Designing a Small Binder for a Rubrerythrin Domain

The target is a rubrerythrin diiron-binding domain-containing protein, possibly just one domain of it. The site is a patch of helices and loops that mixes hydrophobic and polar side chains.

Target sequence: MNSTETILTDIEKKLDSLRKLYLEAKGKVFHPLCQKVFEVLAKEKEKHLERIKEIKASMKKGKSWIVDRWLWDVGQGIPNPLTRLSEFSNLPLCTAEELKWLDETMEKEEKFYHFMDEKVKKALQPLVKRFYLSLAYESRGCYLLLLETKDCLAHPELWQQRIEAVFIDGV

The starting design is a 66-residue minibinder: SEEEEELAEENEFAAAFLNLLRERLAEEFGITGSPSEIVDAALENFDLPFERDDFKYVIAYEEARQ

The predicted pose of the binder on its target:
């Protein structure tokens, strides 16, 4: 059994579990900002999954997945709904349900980050190490978006400040 | 040894990744070439989170197999 193929399969399972969790969270919350954040994050995990599937298919010779977009755009940034806060005027109050799902998804994303960080430390081949690191960084980006969303919902004055900052900076 | 087996398996992963880049360059740009040329073209045409030095061992590995 190829231990690297086993690791890739484990990564694939964890990414798919995160994708499904984000979709479930989107379906359970009513706050439009949370719904959009969870939707964006589910799409990010699908991009990560396509990357893994393409590599695994190449390792088996002759199978590759066709994707609409190259998924190696790590660092291009996750579409951040918080930069478009003006689209969320007249938002309902945040409930315990939103906070629950934000906390649960943050916990699972943090566990994935630590899983990838351990693989980085153990990898011997520099390209493999860098590949695992890219997944860890992308996971950290997802975590930070969740944290930022939670802070905005828990502190309405912070949300108001971000709206005003967007007007001032033209962003 | 276990370390040697792990490196060999990681080299197979790295070779698979290089092959993916080769296939995508051929499909999208009609670009082919040596392992070194494929890496240079991939870094130029794709927004990858890698530097050329990240590929030096897989380039050597593939060139030794030719």

All structures and outcomes here are computed, not measured, so the predicted effects on binding may be mistaken. Each trial is compared with the parent sequence, the best design up to that point.

What does leucine in place of the binder's Tyr57 do? It ranks higher and is carried forward. Tyrosine rests against the target's Pro126, while leucine also reaches Gln125, so the smaller side chain may fit this edge more closely.

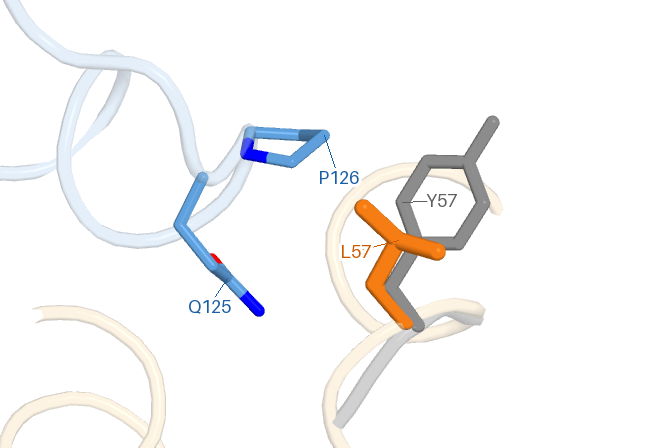
Leucine in place of Tyr57 beside target Gln125 and Pro126, with the old side chain gray, the new one orange and target residues blue. The close-ups each come from a single predicted structure, whose polar contacts are dashed; the text follows the consensus of the predictions, so the two can differ.

How does the binder fare with isoleucine in place of Glu10 and tyrosine in place of Asn11? It ranks far lower, with no reliable placement on the target. Glu10 hydrogen-bonds to the backbone of target Leu124 and Gln125, whereas Asn11 only grazes Gln125. Isoleucine cannot make those bonds, a plausible cause, though the mutations come together.

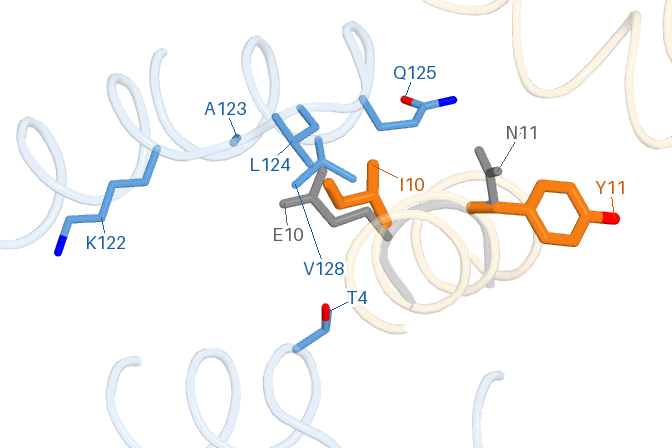
Isoleucine at 10 and tyrosine at 11, overlaid on the parent's pose near target Leu124, Gln125 and Val128.

What about arginine in place of Glu9 and aspartate in place of Asn11? The pair ranks worse, and its binding position is uncertain. Glu9 hydrogen-bonds to target Ser3, so reversing its charge may disturb that contact, but the new charge near target Gln125 could also matter.

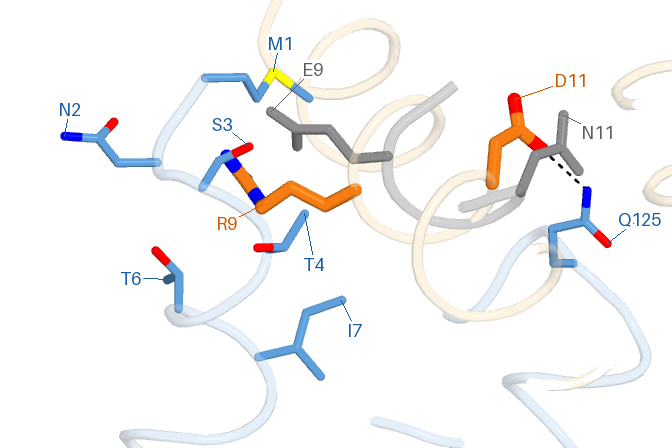
Arginine at 9 and aspartate at 11, with target Asn2, Ser3 and Gln125.

What follows from glutamate in place of Phe17 and tryptophan in place of Arg24? The design ranks far worse and finds no dependable pose. In the parent sequence, Phe17 touches target Leu127 and Arg24 hydrogen-bonds to the backbone of target Asp68. Putting a charge against a hydrophobic surface is probably costly, and losing the bond may add to that.

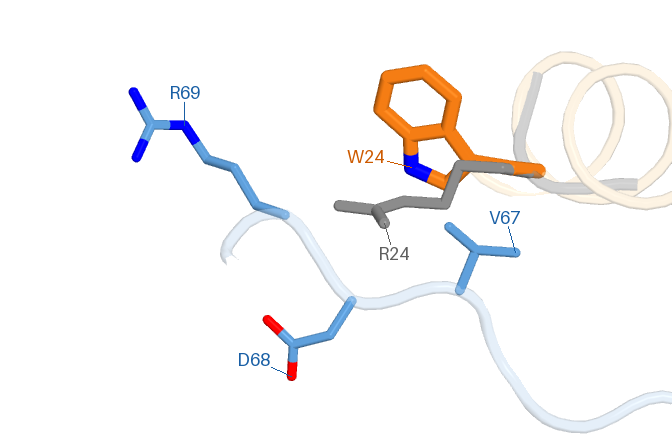
Tryptophan at 24, overlaid on the parent's pose near target Val67, Asp68 and Arg69.

How do lysine in place of Glu10 and valine in place of Ala14 compare? Together they rank far lower, without a convincing complex. Lysine cannot accept hydrogen bonds from the target backbone as glutamate can, and valine may crowd target Leu127, which Ala14 touches.

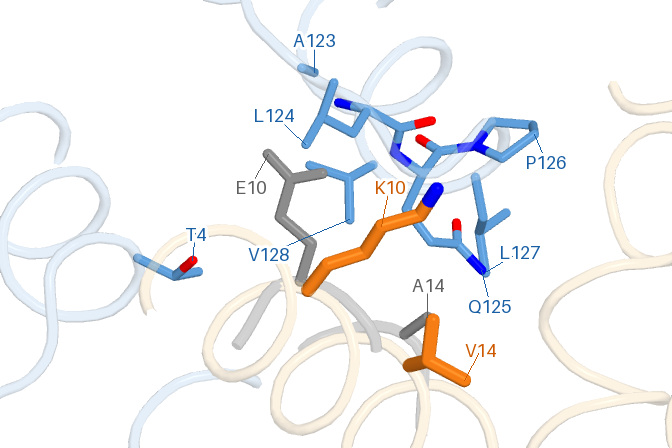
Lysine at 10 and valine at 14, overlaid on the parent's pose near target Leu124, Gln125 and Leu127.

What happens with tyrosine in place of Phe50? This mutation ranks lower. The ring in this binder loop stays against target Leu127 and Arg130 but loses Phe131, and the binder's Ala16 parts from target Ser58. The added hydroxyl may suit this largely hydrophobic spot poorly.

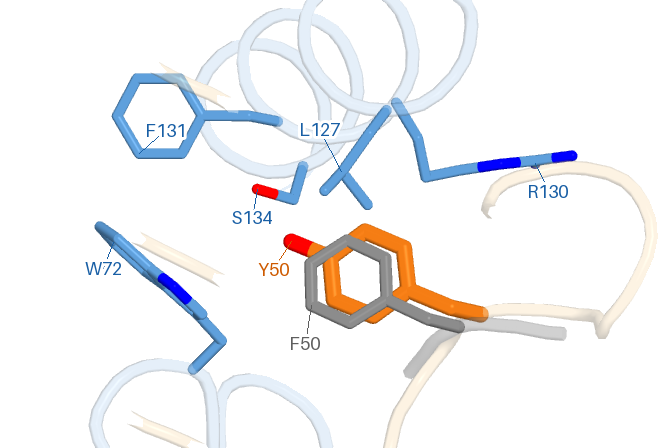
Tyrosine in place of Phe50, with target Leu127, Arg130 and Phe131.

Where do glutamine in place of Glu6 and serine in place of Leu20 leave the design? It ranks better, and both enter the parent sequence. Gln6 stays against target Leu124 and adds a hydrogen bond to the backbone of Lys122. Position 20 trades target Glu54, Ile55 and Ser58 for the loop residue Ser64, while the binder's Asn11 gains a hydrogen bond to target Gln125. The binder seems to shift, and neither mutation can be credited alone.

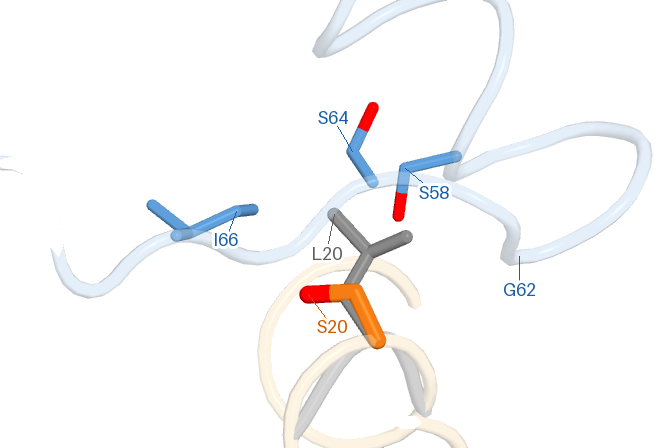
Serine in place of Leu20 near target Ser58, Ser64 and Ile66, with the old binder overlaid on the new pose.

What is the effect of valine in place of Ala16? The result ranks higher and is kept. Ala16 touches target Met59 and has a backbone hydrogen bond to Ser58. Valine gives up that bond but nestles against Ser58, Met59 and Trp65, and the binder's Phe13 gains target Trp70. The extra hydrophobic bulk probably fills spare room.

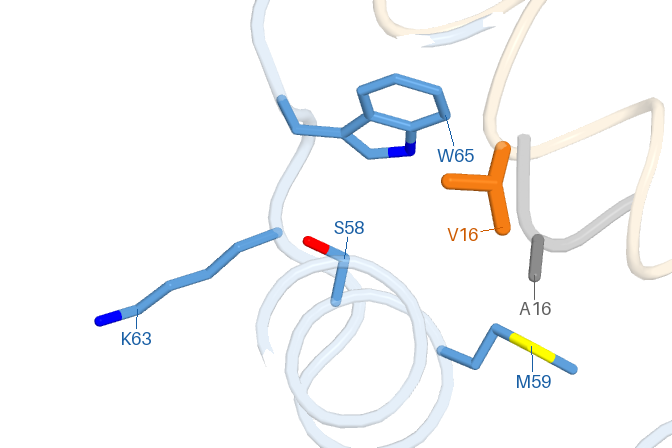
Valine in place of Ala16, with target Ser58, Met59 and Trp65.

And glutamine in place of Glu9 with methionine in place of Ala14? This combination ranks far worse. Gln9 preserves the hydrogen bonds to target Ser3, and Met14 adds target Val128 to alanine's partners, Gln125 and Leu127. The contacts do not explain the drop.

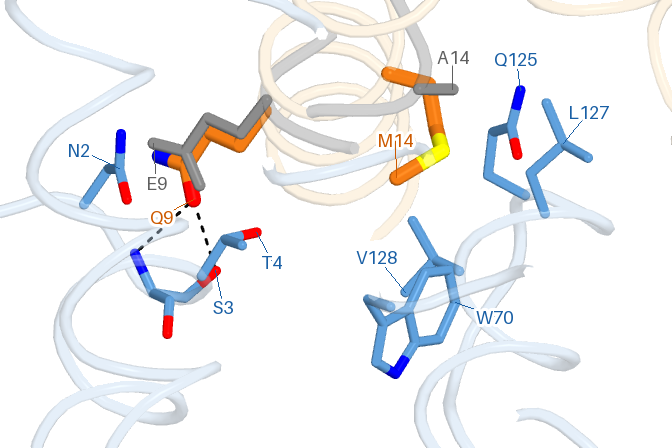
Glutamine at 9 and methionine at 14, with target Ser3, Gln125, Leu127 and Val128.

What comes of threonine in place of Phe17 and arginine in place of Leu21? The variant ranks far lower and cannot be placed with confidence. Phe17 now lies against target Trp70, and Leu21 against target Val67. A small polar residue and a charged one probably match those oily surfaces poorly.

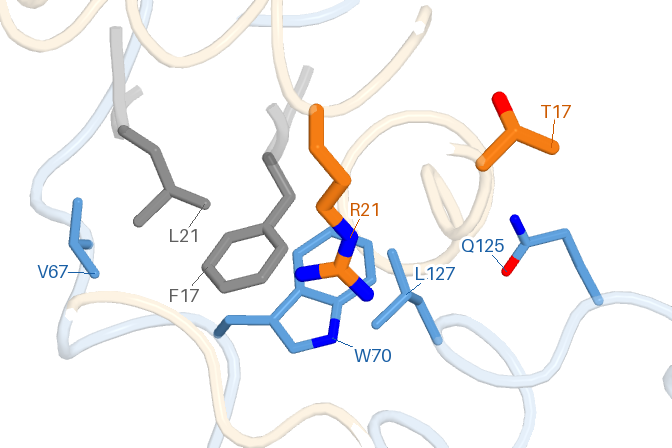
Threonine at 17 and arginine at 21, overlaid on the parent's pose near target Val67 and Trp70.

How does tyrosine in place of Leu57, the starting residue, perform here? It ranks worse, so leucine stays. Leucine only brushes target Leu124, Gln125 and Pro126, while tyrosine sits more firmly against the latter two. The result agrees with the first trial, but closer contact evidently does not explain the preference.

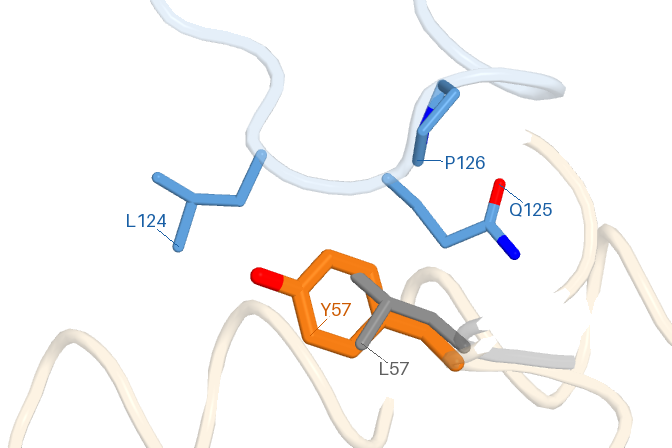
Tyrosine in place of Leu57, with target Leu124, Gln125 and Pro126.

What if the binder has valine in place of Leu7, leucine in place of Glu10 and methionine in place of Phe17? It ranks far worse, with no trustworthy pose. The mutations shorten a side chain lying on target Leu124 and Gln125, remove the group that bonds to their backbone, and take a ring away from target Trp70. Any of these could contribute.

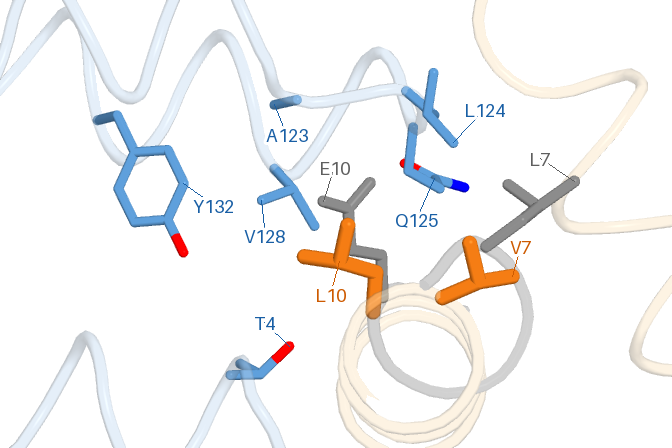
Valine at 7 and leucine at 10, overlaid on the parent's pose near target Leu124, Gln125 and Val128.

How about phenylalanine in place of Gln6 and aspartate in place of Glu23? These rank higher and are both retained. Phe6 forfeits the hydrogen bond to target Lys122 but stays on Leu124, which a ring may cover better. The shorter Asp23 loses a hydrogen bond to target Ser64 and only skims Lys63, while the binder's Arg24 gains target Trp65. Which mutation helps is unresolved.

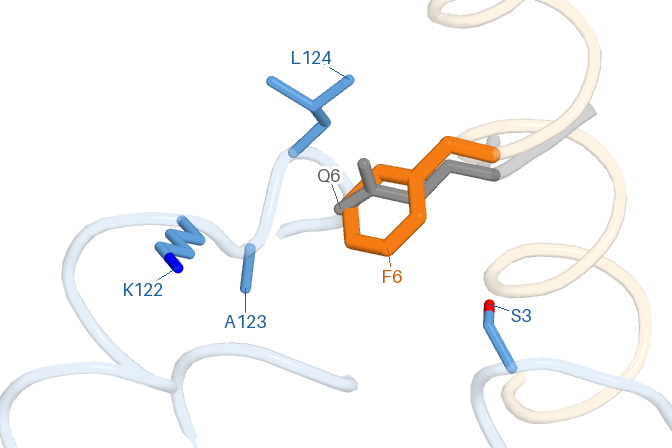
Phenylalanine in place of Gln6, with target Lys122, Ala123 and Leu124.

What results from isoleucine in place of Glu9, serine in place of Ala15 and tyrosine in place of Leu57? The trio ranks better and becomes the parent sequence. Ile9 exchanges hydrogen bonds to target Ser3 for hydrophobic contact with Met1. The binder's Phe6 gains target Met1 and Lys122, and its Phe17 gains Leu71. Position 15 has no lasting target contact either way, and position 57 keeps target Pro126. Since tyrosine alone ranked lower earlier, the new cluster around Met1 is a likelier explanation, though untested separately.

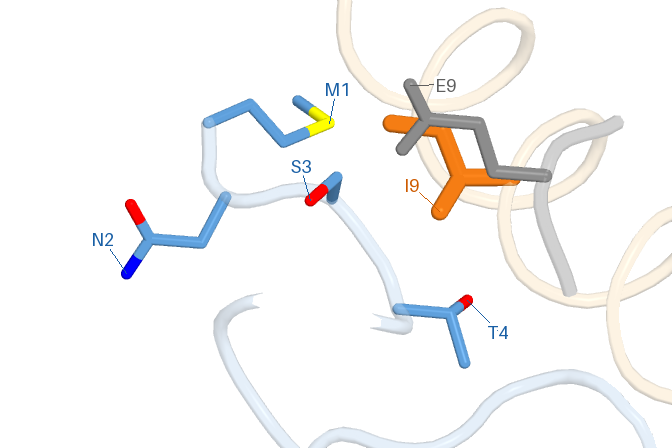
Isoleucine in place of Glu9, with target Met1, Asn2 and Ser3.

What do glutamine in place of Phe6, isoleucine in place of Phe13 and glutamate in place of Asp23 bring? The design ranks far lower. Gln6 and Glu23 recover hydrogen bonds to target Lys122 and Ser64, but positions 6 and 9 lose target Met1. Ile13 keeps target Thr4, Leu8, Trp70 and Val128 yet no longer reaches Ile55, Met59 or Phe131. An underfilled pocket may be the main cost.

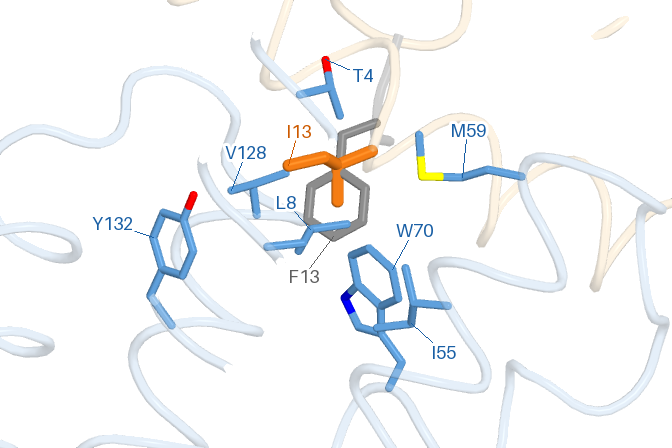
Isoleucine in place of Phe13, with target Leu8, Ile55, Met59, Trp70 and Val128.

Where does the binder stand with glutamate in place of Phe13, glycine in place of Ala14 and histidine in place of Arg24? It ranks far worse, and no clear pose emerges. Glutamate would bury a charge in Phe13's hydrophobic pocket. Glycine removes the methyl touching target Gln125 and Leu127 and may loosen the helix, while histidine may not replace arginine's contact with target Trp65.

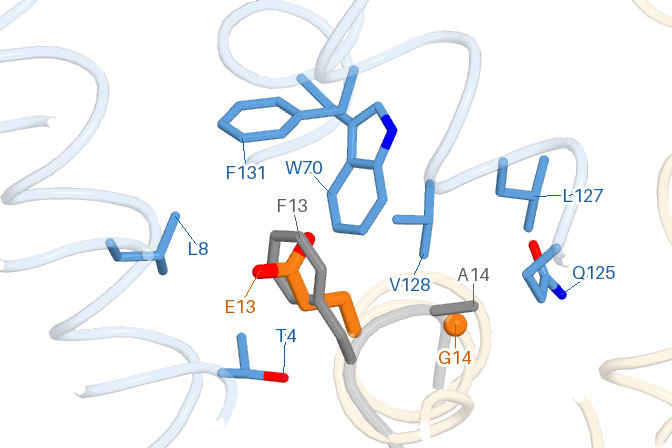
Glutamate at 13 and glycine at 14, overlaid on the parent's pose near target Leu8, Trp70, Leu127 and Phe131.

What does methionine in place of Phe17 do by itself? It ranks far lower. The ring lies against target Val67, Trp70 and Leu71, whereas methionine leaves them for Leu127, and the binder's Phe13 loses target Met59. Hydrophobicity alone seems insufficient here, and the ring's flat shape probably matters.

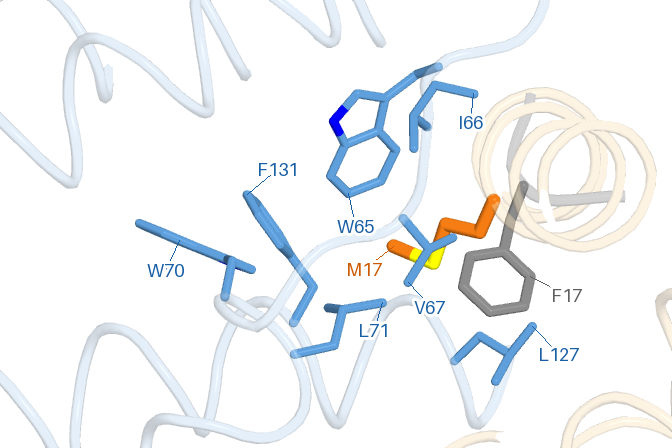
Methionine in place of Phe17, with target Val67, Trp70, Leu71 and Leu127.

And leucine in place of Glu10, on its own? This ranks far worse, with no reliable pose. Glu10 lies along target Ala123, Gln125 and Val128 and hydrogen-bonds to the backbone of Leu124 and Gln125. Leucine offers similar bulk without hydrogen-bond acceptors, which suggests that those bonds anchor the binder.

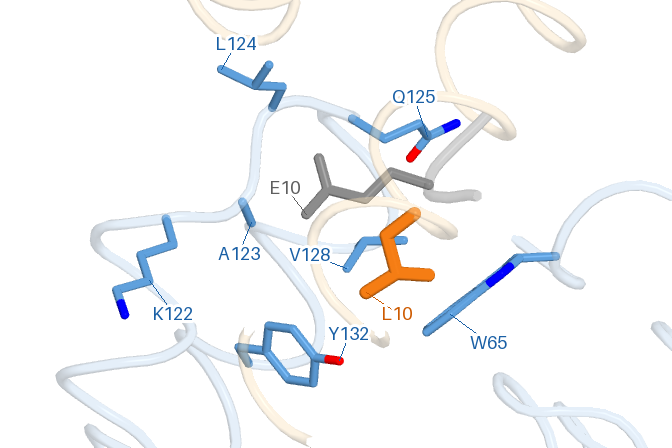
Leucine in place of Glu10, with target Ala123, Leu124, Gln125 and Val128.

The best design overall comes from the trial that introduces Ile9. It ranks far higher than the start and has a confidently predicted interface. It differs from the start by Phe6, Ile9, Ser15, Val16, Ser20 and Asp23, with position 57 back to tyrosine.

Final sequence: SEEEEFLAIENEFASVFLNSLRDRLAEEFGITGSPSEIVDAALENFDLPFERDDFKYVIAYEEARQ

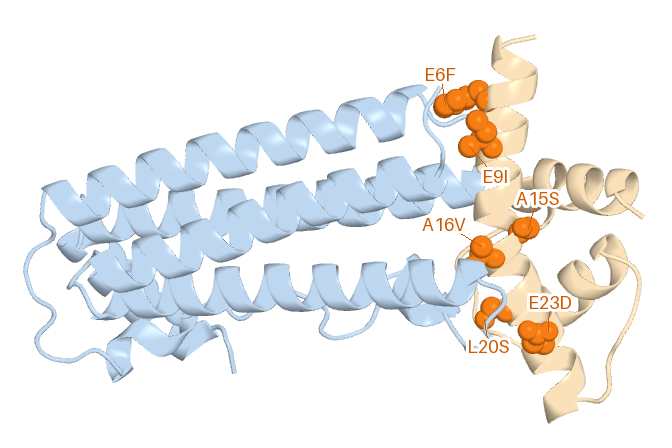
The whole final complex, with the target pale blue, the binder pale orange and side chains that differ from the start as orange spheres.

The predictions favor a binder whose first helix carries most of the interface. They favor glutamate at 10 for the backbone of target Leu124 and Gln125, phenylalanine at 17 against target Val67, Trp70 and Leu71, and valine at 16 beside target Met59. In the binder's loop, phenylalanine at 50 is preferred to tyrosine near target Leu127 and Arg130.

Other preferences rest on grouped mutations and are less certain: phenylalanine at 13 to fill the hydrophobic pocket, alanine at 14, hydrophobic residues at 6 and 9 around target Met1, and serine at 20 bonding to the backbone of target Ser64 and Ile66. At 57, leucine ranks above tyrosine when compared alone, although the best design carries tyrosine.

The predictions argue against hydrophobic or positive residues at 10, against removing the rings at 13 and 17, and against assuming that extra contacts make a better design.